User: The target is Activator of Hsp90 ATPase homologue 1/2-like C-terminal domain-containing protein, possibly one domain of it.
Target sequence: MSHSANGSIERTAEGGLVRFDRLLAFSIEDVWAAITEPARLSDWWPPFTAEITVDLRVGGKLVFVWPDTDFPTFEFTITGLEVPRLLEHTHASPGAWMRWELESTPEGTRLLATYFIPNQNVEMAIERGDIVGLHHSLDRLEPALSGHPAPWDNDAFDEIRAGYAKVENA
Starting binder: MTPREEEIIDRLLGLLAEIVRQNPRVEPVLRFLRELRAAGAIDKEAVDNVMFRLVRRNAPKFTPDVRLALRALKELKEEIERR

The predicted pose of the binder on its target:
């Protein structure tokens, strides 16, 4: 359930909260490295290989660069950090943020990923496929953790999108 | 919309049409841009939206035509920013 499950979407007066709850059969240290180390992040998060830098401290930057392309640089500011269980940072849209929470379990690690989207941007983020993209990236996290990174898969992306459209609400 | 923006949009539509012939998965991106143009709704956010849709359907390998389309999208965004 947790690995392929759709994110839940909660609408509030301030915006939208998207949450993914995944159980990963890996240690908290392995999962933490996968979400904080540049070389590890590149295996699962971006849809194509980015040059990533991480200044892992509150106020530090998480930066994605695609040299030799016309795709824009993304720069996120780390706003919360408790190693190895909490990473929070800004996102590209003003006022948006992401939070990554890890909890060690007997079966491995529970990952709670939260993506907040301000009210004025919720519909655009849904139309742009941000939620579907995050879902697909999270599906790629376990292969990356196993040492066998999976590339971005356009058929999988389309299938995930169709799953959200059928439900229409969350 | 300025004449320069119209020129870039025409070029982009042509590039997307060619991309769709080789990769039908991209057809919704072409349709989306046509809808935006017809509605007079091409602003900076719309351009980003087209760009992300294009990337997500073509990643991780981009053909020369896709790279040209991304460049045209960047040019269009820059022209809109000059308003």
């Amino acid at each position: 359930m947790s690995h392929s499950a759709n994110g839940s979407i909660e609408r509030t007066a301030e915006g939208g909260l998207v949450r993914f709850d995944r159980l990963l059969a890996f240690s908290i240290e392995d999962v933490w490295a996968a979400i904080t180390e540049p070389a590890r992040l590149s295996d699962w998060w971006p849809p194509f290989t980015a040059e990533i830098t991480v200044d892992l401290r509150v106020g530090g930057k998480l930066v994605f660069v695609w040299p030799d392309t016309d795709f824009p640089t993304f720069e996120f500011t780390i706003t919360g950090l408790e190693v190895p269980r909490l990473l929070e940072h800004t996102h590209a849209s003003p006022g948006a943020w992401m939070r990554w929470e890890l909890e060690s379990t007997p079966e491995g690690t529970r990952l709670l990923a939260t993506y907040f989207i301000p009210n004025q941007n919720v519909e655009m983020a849904i139309e742009r496929g941000d939620i579907v993209g995050l879902h697909h990236s999270l599906d790629r996290l376990e292969p990356a953790l196993s040492g066998h990174p999976a590339p971005w898969d356009n058929d999988a992306f389309d299938e995930i999108r169709a799953g959200y459209a059928k439900v229409e609400n969350a | 919309m300025t004449p320069r923006e119209e020129e870039i949009i025409d070029r982009l539509l042509g590039l997307l049409a060619e991309i769709v012939r080789q990769n039908p998965r991209v057809e919704p991106v072409l349709r989306f841009l046509r809808e935006l143009r017809a509605a007079g709704a091409i602003d900076k956010e719309a351009v980003d939206n087209v760009m992300f849709r294009l990337v997500r359907r073509n990643a991780p390998k981009f053909t020369p035509d896709v790279r040209l389309a991304l460049r045209a999208l960047k040019e269009l965004k820059e022209e809109i920013e000059r308003r």
Every structure and every binding outcome discussed here is computed; nothing has been measured. In a hypothetical where the starting design acquires E6D on binder helix 1 and A46V on helix 3, which direction would predicted binding move?

Advisor: Upward, most likely, and by a large margin in the predictions. This becomes the best design so far. The contacts don't explain why: neither binder position steadily touches the target, before or after. Elsewhere, the binder's Asn49 gains packing against target Met124, and the backbone of binder Arg56 gains a hydrogen bond to target Asn154. The two substitutions came together, so neither can claim the gain.

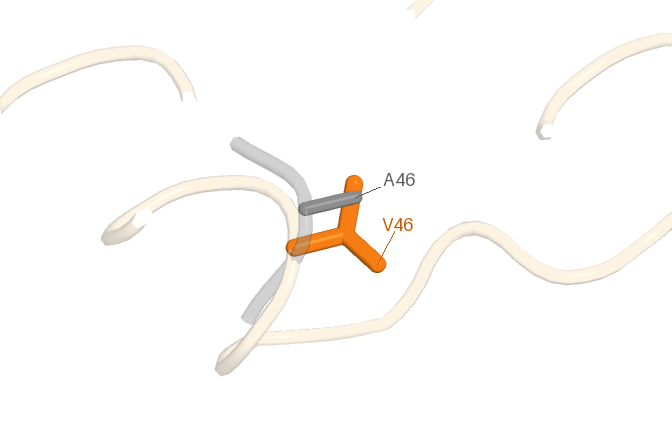
A46V in close-up, with the old side chain in gray and the new one in orange; no target residue, which would be blue, is close enough to be drawn. These views use one predicted model apiece and draw its polar contacts as dashes; some don't hold up in repeat predictions, and the text doesn't count them.

User: Hey, E45V on binder helix 3, added to that design: good idea or bad idea for binding?

Advisor: Bad idea; predicted binding drops, though not drastically, and the best design so far stays as it was. Binder Glu45 hydrogen-bonds to target Asn121. Val45 packs on target Met124 instead, and the backbone hydrogen bond from binder Arg56 to Asn154 disappears. A likely reason is that valine's nonpolar side chain can't replace the polar contact with Asn121. This substitution was made alone, so the loss belongs to it.

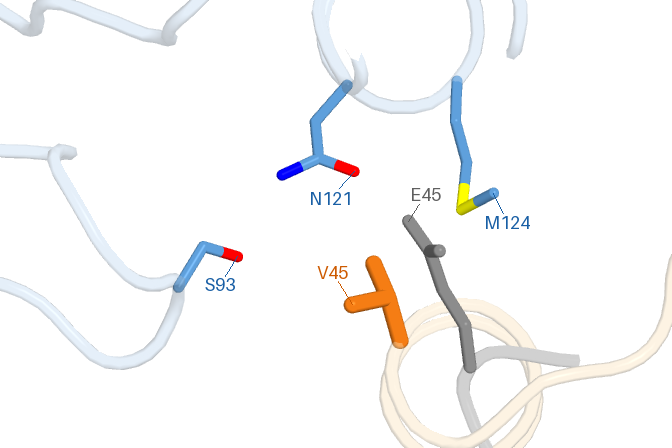
E45V in close-up, with target residues Ser93, Asn121 and Met124.

User: Label the design with N49D and R56L, both on binder helix 3, as gain, loss or neutral with respect to binding.

Advisor: Loss, and a large one by prediction, so it isn't carried forward. Before the change, binder Asn49 packs on target Met124 and Arg128. Binder Arg56 does much more: it forms a salt bridge with Asp130, its side chain hydrogen-bonds to the backbone of Arg128, its own backbone bonds to Trp152 and Asn154, and it packs on Trp152 and Phe157. With both substitutions, the model finds no placement it trusts. Leucine carries no charge to pair with Asp130, which probably hurts, but N49D may share the blame.

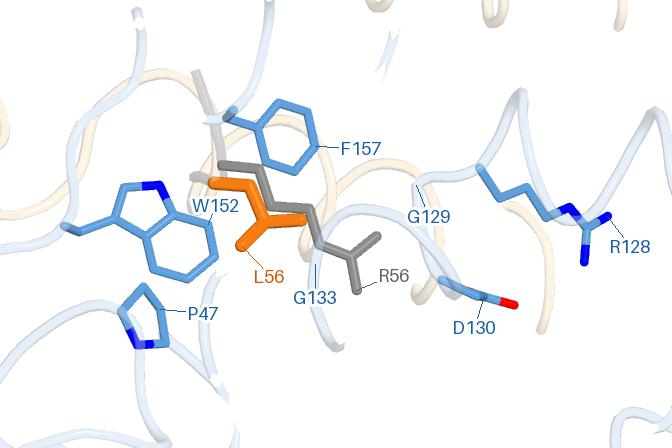
R56L in close-up, with target residues including Arg128, Asp130, Trp152 and Phe157.

User: Suppose the best design so far takes R25W on helix 2 and F62Y in a loop. Which way would predicted binding go?

Advisor: Downward, most likely, and far down in the predictions; the best design so far is unchanged. Binder Arg25 packs on target Asn154 and forms salt bridges with Asp155 and Asp158, while binder Phe62 packs on target Phe48. The new design has no reliable predicted pose, so its contacts can't be read. Tryptophan is uncharged and can't pair with the two aspartates, a plausible cause, but F62Y could contribute too.

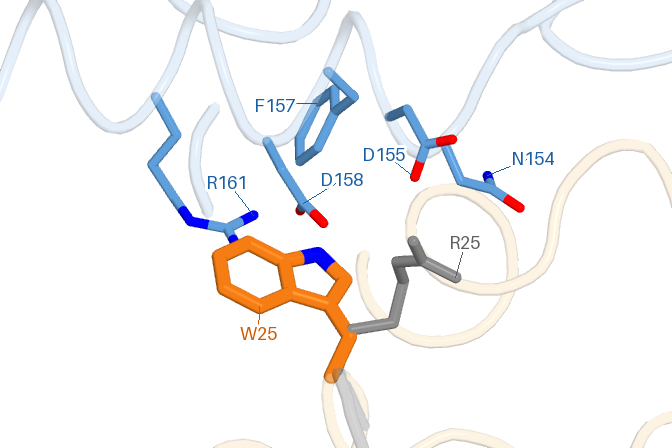
R25W, laid onto the earlier design's pose, with target residues including Asn154, Asp155 and Asp158.

User: And R71E on binder helix 4, by itself: good idea or bad?

Advisor: Bad idea; predicted binding falls sharply, and the substitution is dropped. Binder Arg71 packs on target Asp70 and forms a salt bridge with it. After the change, the prediction no longer commits to a binding pose. Glutamate probably repels Asp70, since both are negatively charged. With no companion substitution, this is a clean result for position 71.

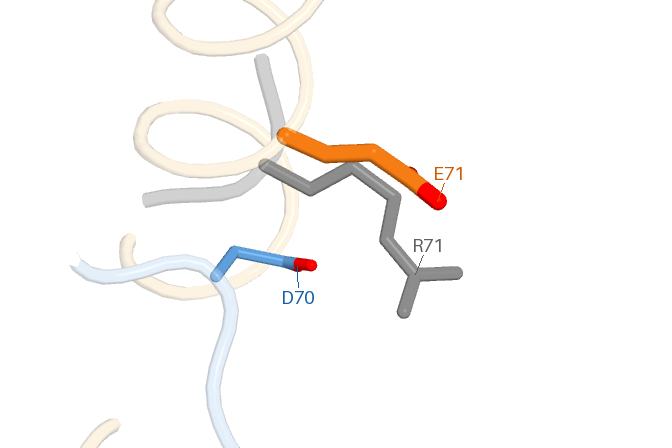
R71E in close-up, with target residue Asp70.

User: How would you label N49Q plus R56E, both on helix 3: gain, loss or neutral?

Advisor: Loss, again a large one in the predictions, and the best design so far stands. Here a pose is predicted, but it shifts. Binder Gln49 hydrogen-bonds to target Ser93 in place of Asn49's packing on Met124 and Arg128. Binder Glu56 keeps its packing and backbone hydrogen bond to Trp152 but loses the salt bridge with Asp130. Further away, binder Arg25 loses its salt bridge with Asp155, and binder Phe52 its packing on Phe71. Putting a negative side chain where Arg56 met Asp130 probably does harm, though the pair can't be separated.

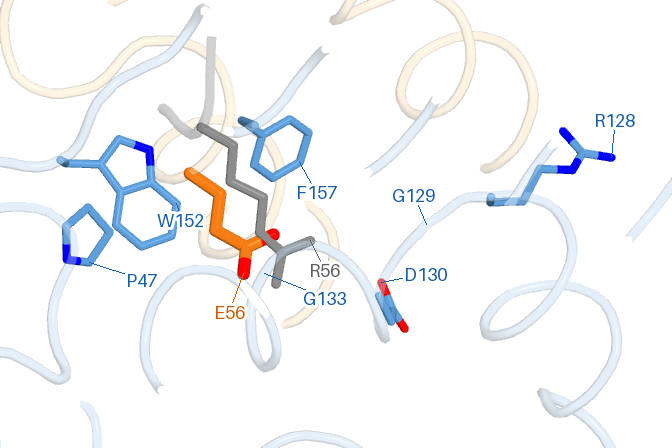
R56E in close-up, with target residues including Arg128, Asp130, Trp152 and Phe157.

User: If the best design so far acquired F32I on helix 2 and R56I on helix 3, which direction would predicted binding move?

Advisor: Downward, most likely, and by a lot; this design is set aside. Binder Phe32 has no steady target contact at this stage, whereas Arg56 has the salt bridge with target Asp130 and the contacts around Trp152 and Phe157. The model gives no dependable pose afterwards. Isoleucine, like leucine, is uncharged and can't pair with Asp130, which may explain the drop. F32I can't be ruled out as a contributor.

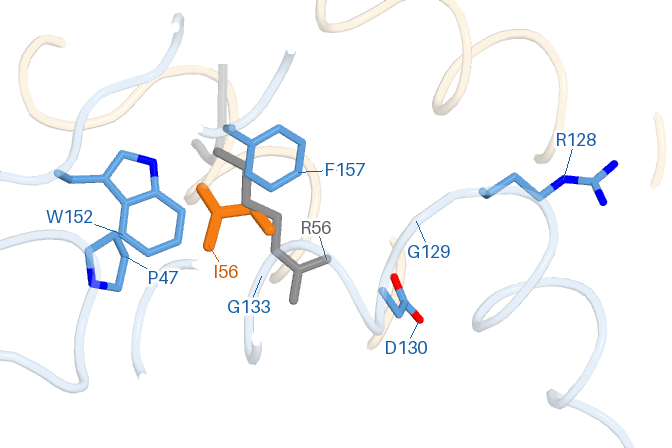
R56I in close-up, with target residues including Arg128, Asp130, Trp152 and Phe157.

User: E45Q with R53H, both on helix 3. Good idea for binding, or bad?

Advisor: Bad idea; predicted binding drops steeply, and the earlier best is kept. Binder Glu45 hydrogen-bonds to target Asn121, and binder Arg53 packs on target Arg128. With both replaced, no pose can be relied on. The old contacts don't really explain so large a fall: glutamine is still polar and could in principle hydrogen-bond. Nor can the two substitutions be told apart.

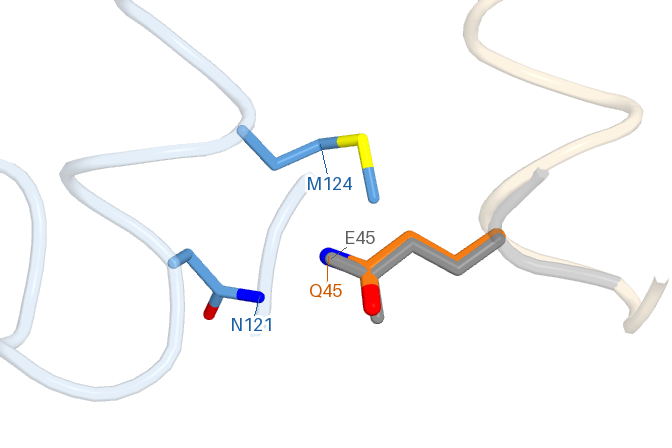
E45Q, laid onto the earlier design's pose, with target residues Asn121 and Met124.

User: Now R53M on helix 3 with K74R on helix 4. Gain, loss or neutral?

Advisor: Loss, by prediction, but a more moderate one; the best design so far doesn't change. At the substituted positions little is different: Met53 still packs on target Arg128, and Arg74 keeps the packing and salt bridge that Lys74 had with target Asp70. The losses are nearby, where binder Glu45 gives up its hydrogen bond to Asn121 and binder Asn49 its packing on Met124. Binder Arg31 gains a salt bridge with Glu127, evidently not enough to compensate. Which substitution is responsible remains open.

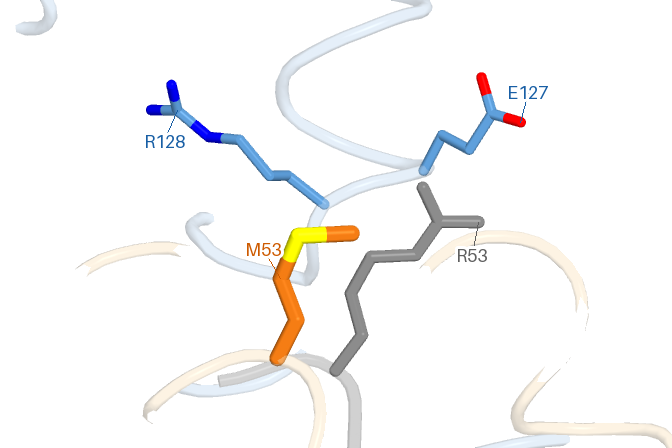
R53M in close-up, with target residues Glu127 and Arg128.

User: Imagine L36K, alone, on binder helix 2. Which way does predicted binding move?

Advisor: Upward, most likely, by a clear step, and this becomes the best design so far. Position 36 has no steady target contact with either side chain, so the interface doesn't show how lysine helps. The changes lie elsewhere: the side chain of binder Arg67 now hydrogen-bonds to the backbone of target Asp68, and the backbone bond to Asn154 passes from binder Arg56 to its neighbor Arg57.

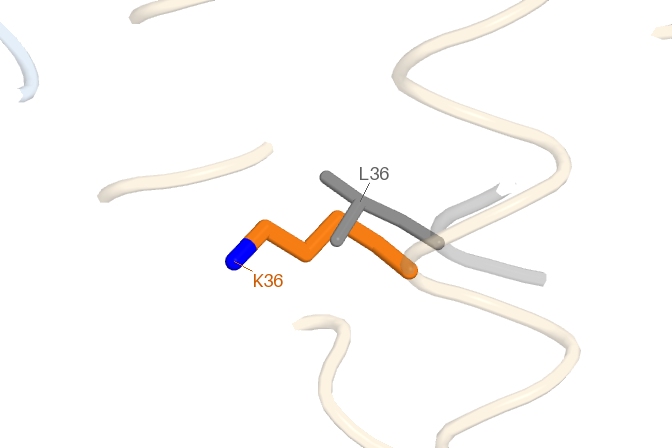
L36K in close-up; no target residue is close enough to be drawn.

User: On top of that, N49V and R57A on helix 3: good idea or bad idea?

Advisor: Good idea; predicted affinity rises clearly, and both substitutions are carried forward. Binder Asn49 packs on target Met124 and Arg128 and hydrogen-bonds to Met124's backbone. Val49 gives up that bond but packs on Met124, Glu127 and Arg128. Binder Arg57 has a salt bridge with Asp158 and packing on Phe157, but also sits near the like-charged Arg161; Ala57 only grazes Asn154. Binder Glu45 gains a salt bridge with Arg128. Valine's nonpolar side chain probably suits Met124, but the gain belongs to the pair.

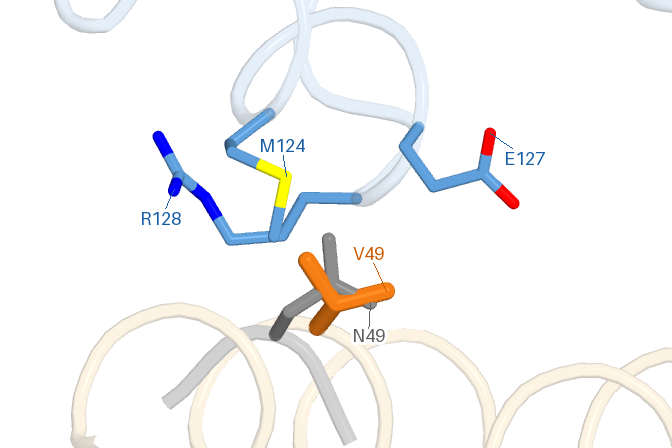
N49V in close-up, with target residues Met124, Glu127 and Arg128.

User: Label V46M plus F52Y, both on helix 3, when added to this new best.

Advisor: Loss, and a large one in the predictions, so neither is kept. Binder Val46 makes only slight contact with target Met124. Binder Phe52 packs on Phe71, Phe74 and Arg128. The changed design yields no pose worth trusting. Tyrosine is still aromatic but brings a polar hydroxyl to a spot lined by two phenylalanines, a possible cause; V46M could also matter.

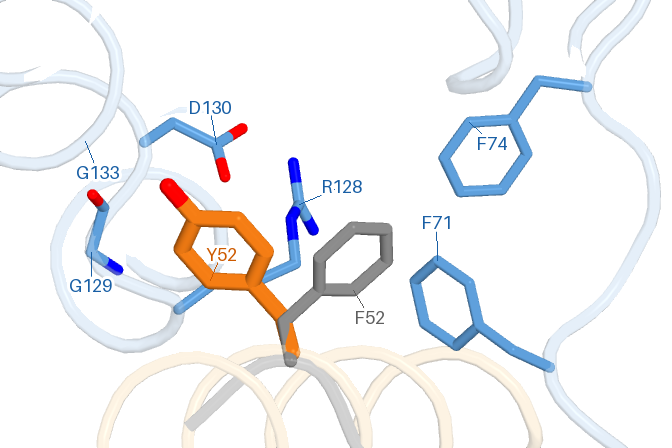
F52Y, laid onto the earlier design's pose, with target residues including Phe71, Phe74 and Arg128.

User: What if the best design so far acquires R25S on helix 2 and V49R on helix 3? Up or down?

Advisor: Down, most likely, and far down by prediction; the best design so far holds. Binder Arg25 pairs with target Asp155 and Asp158, and binder Val49 packs on Met124, Glu127 and Arg128. Neither replacement can be placed with confidence. Serine is small and uncharged, so it probably can't stand in for Arg25's salt bridges. Arg49 would be near both a negative and a positive target residue, so charge alone doesn't settle its part.

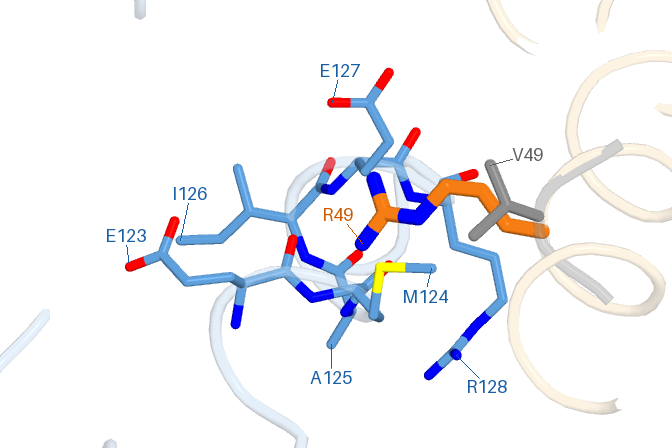
V49R, laid onto the earlier design's pose, with target residues including Met124, Glu127 and Arg128.

User: F52K on helix 3 and R71N on helix 4: good or bad for binding?

Advisor: Bad; predicted binding falls heavily, and the design is discarded. Binder Phe52 packs on target Phe71, Phe74 and Arg128, while binder Arg71 holds its salt bridge with Asp70. Once both change, the predicted pose is too uncertain to interpret. Lysine would trade an aromatic ring for a positive charge close to Arg128, and that likely hurts, but the loss of Arg71 may matter as much.

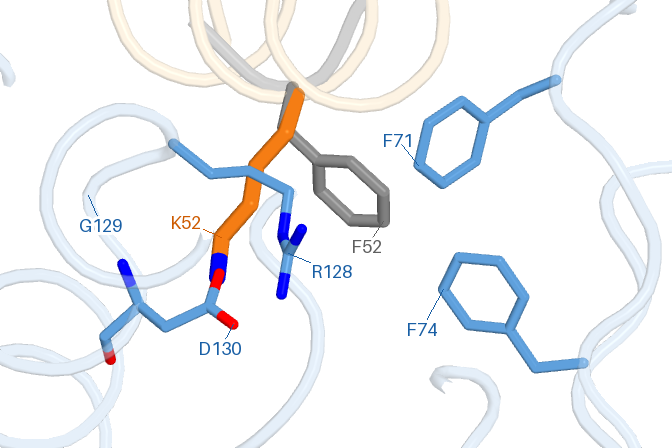
F52K, laid onto the earlier design's pose, with target residues including Phe71, Phe74 and Arg128.

User: And R53I on helix 3 with R67E on helix 4: gain, loss or neutral?

Advisor: Loss, a large one as modelled, with the best design so far untouched. Binder Arg53 now has a salt bridge with target Glu127 as well as packing on Arg128, and binder Arg67's side chain hydrogen-bonds to the backbone of Asp68. The new design has no credible pose. Isoleucine can't form the salt bridge with Glu127, a probable cost, though R67E may weigh just as much.

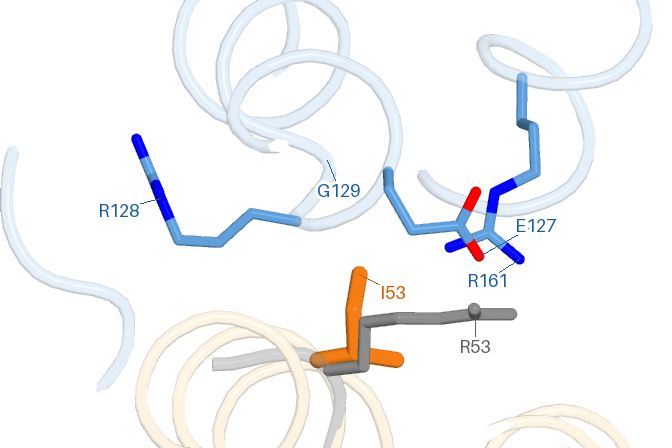
R53I, laid onto the earlier design's pose, with target residues including Glu127 and Arg128.

User: So which design comes out on top overall?

Advisor: The one that added N49V and R57A. It carries E6D, L36K, A46V, N49V and R57A, and is predicted to bind far better than the starting design, with a confident interface.
Final binder: MTPREDEIIDRLLGLLAEIVRQNPRVEPVLRFLREKRAAGAIDKEVVDVVMFRLVRANAPKFTPDVRLALRALKELKEEIERR

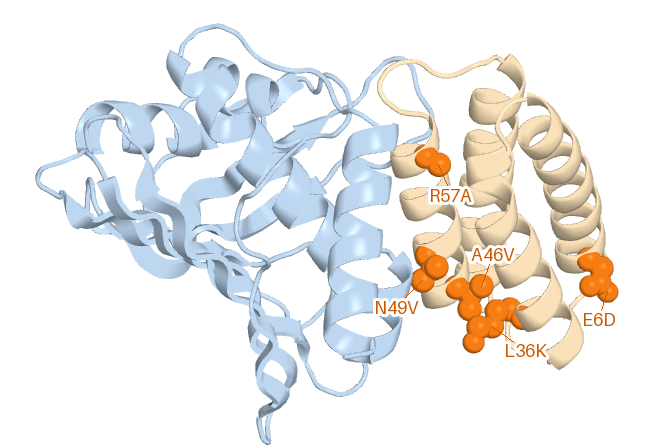
The whole final complex, with the target in pale blue, the binder in pale orange, and the side chains that differ from the start as orange spheres.

User: What does this target want from a binder, then?

Advisor: The predictions favor positive side chains facing its acidic residues. Arg25 meets Asp155 and Asp158, Arg56 meets Asp130, and Arg71 and Lys74 meet Asp70. R71E fails on its own. Leucine, isoleucine and glutamate at 56, and tryptophan and serine at 25, all sit in designs that fare far worse, but always with a second substitution. At 74, arginine keeps lysine's contacts.

Between those charges, the predictions favor a nonpolar surface. Phe52 packs on target Phe71 and Phe74; tyrosine and lysine there both appear in failed pairs. Met51, Val55 and Phe62 cover the nearby loops, though the first two were never varied. Val49 suits the Met124 region within a successful pair, while aspartate, glutamine and arginine at 49 appear only in losing ones.

Glu45 is worth keeping, since valine alone weakens predicted binding. Arg53 also looks worth keeping, but all its replacements were tested in pairs. Arg57 seems dispensable, despite its salt bridge.

Avoid negative side chains facing Asp70 or Asp130, and be wary of uncharged replacements for the key arginines. Finally, positions without steady contacts can still matter: L36K helps by prediction, for reasons the interface doesn't reveal.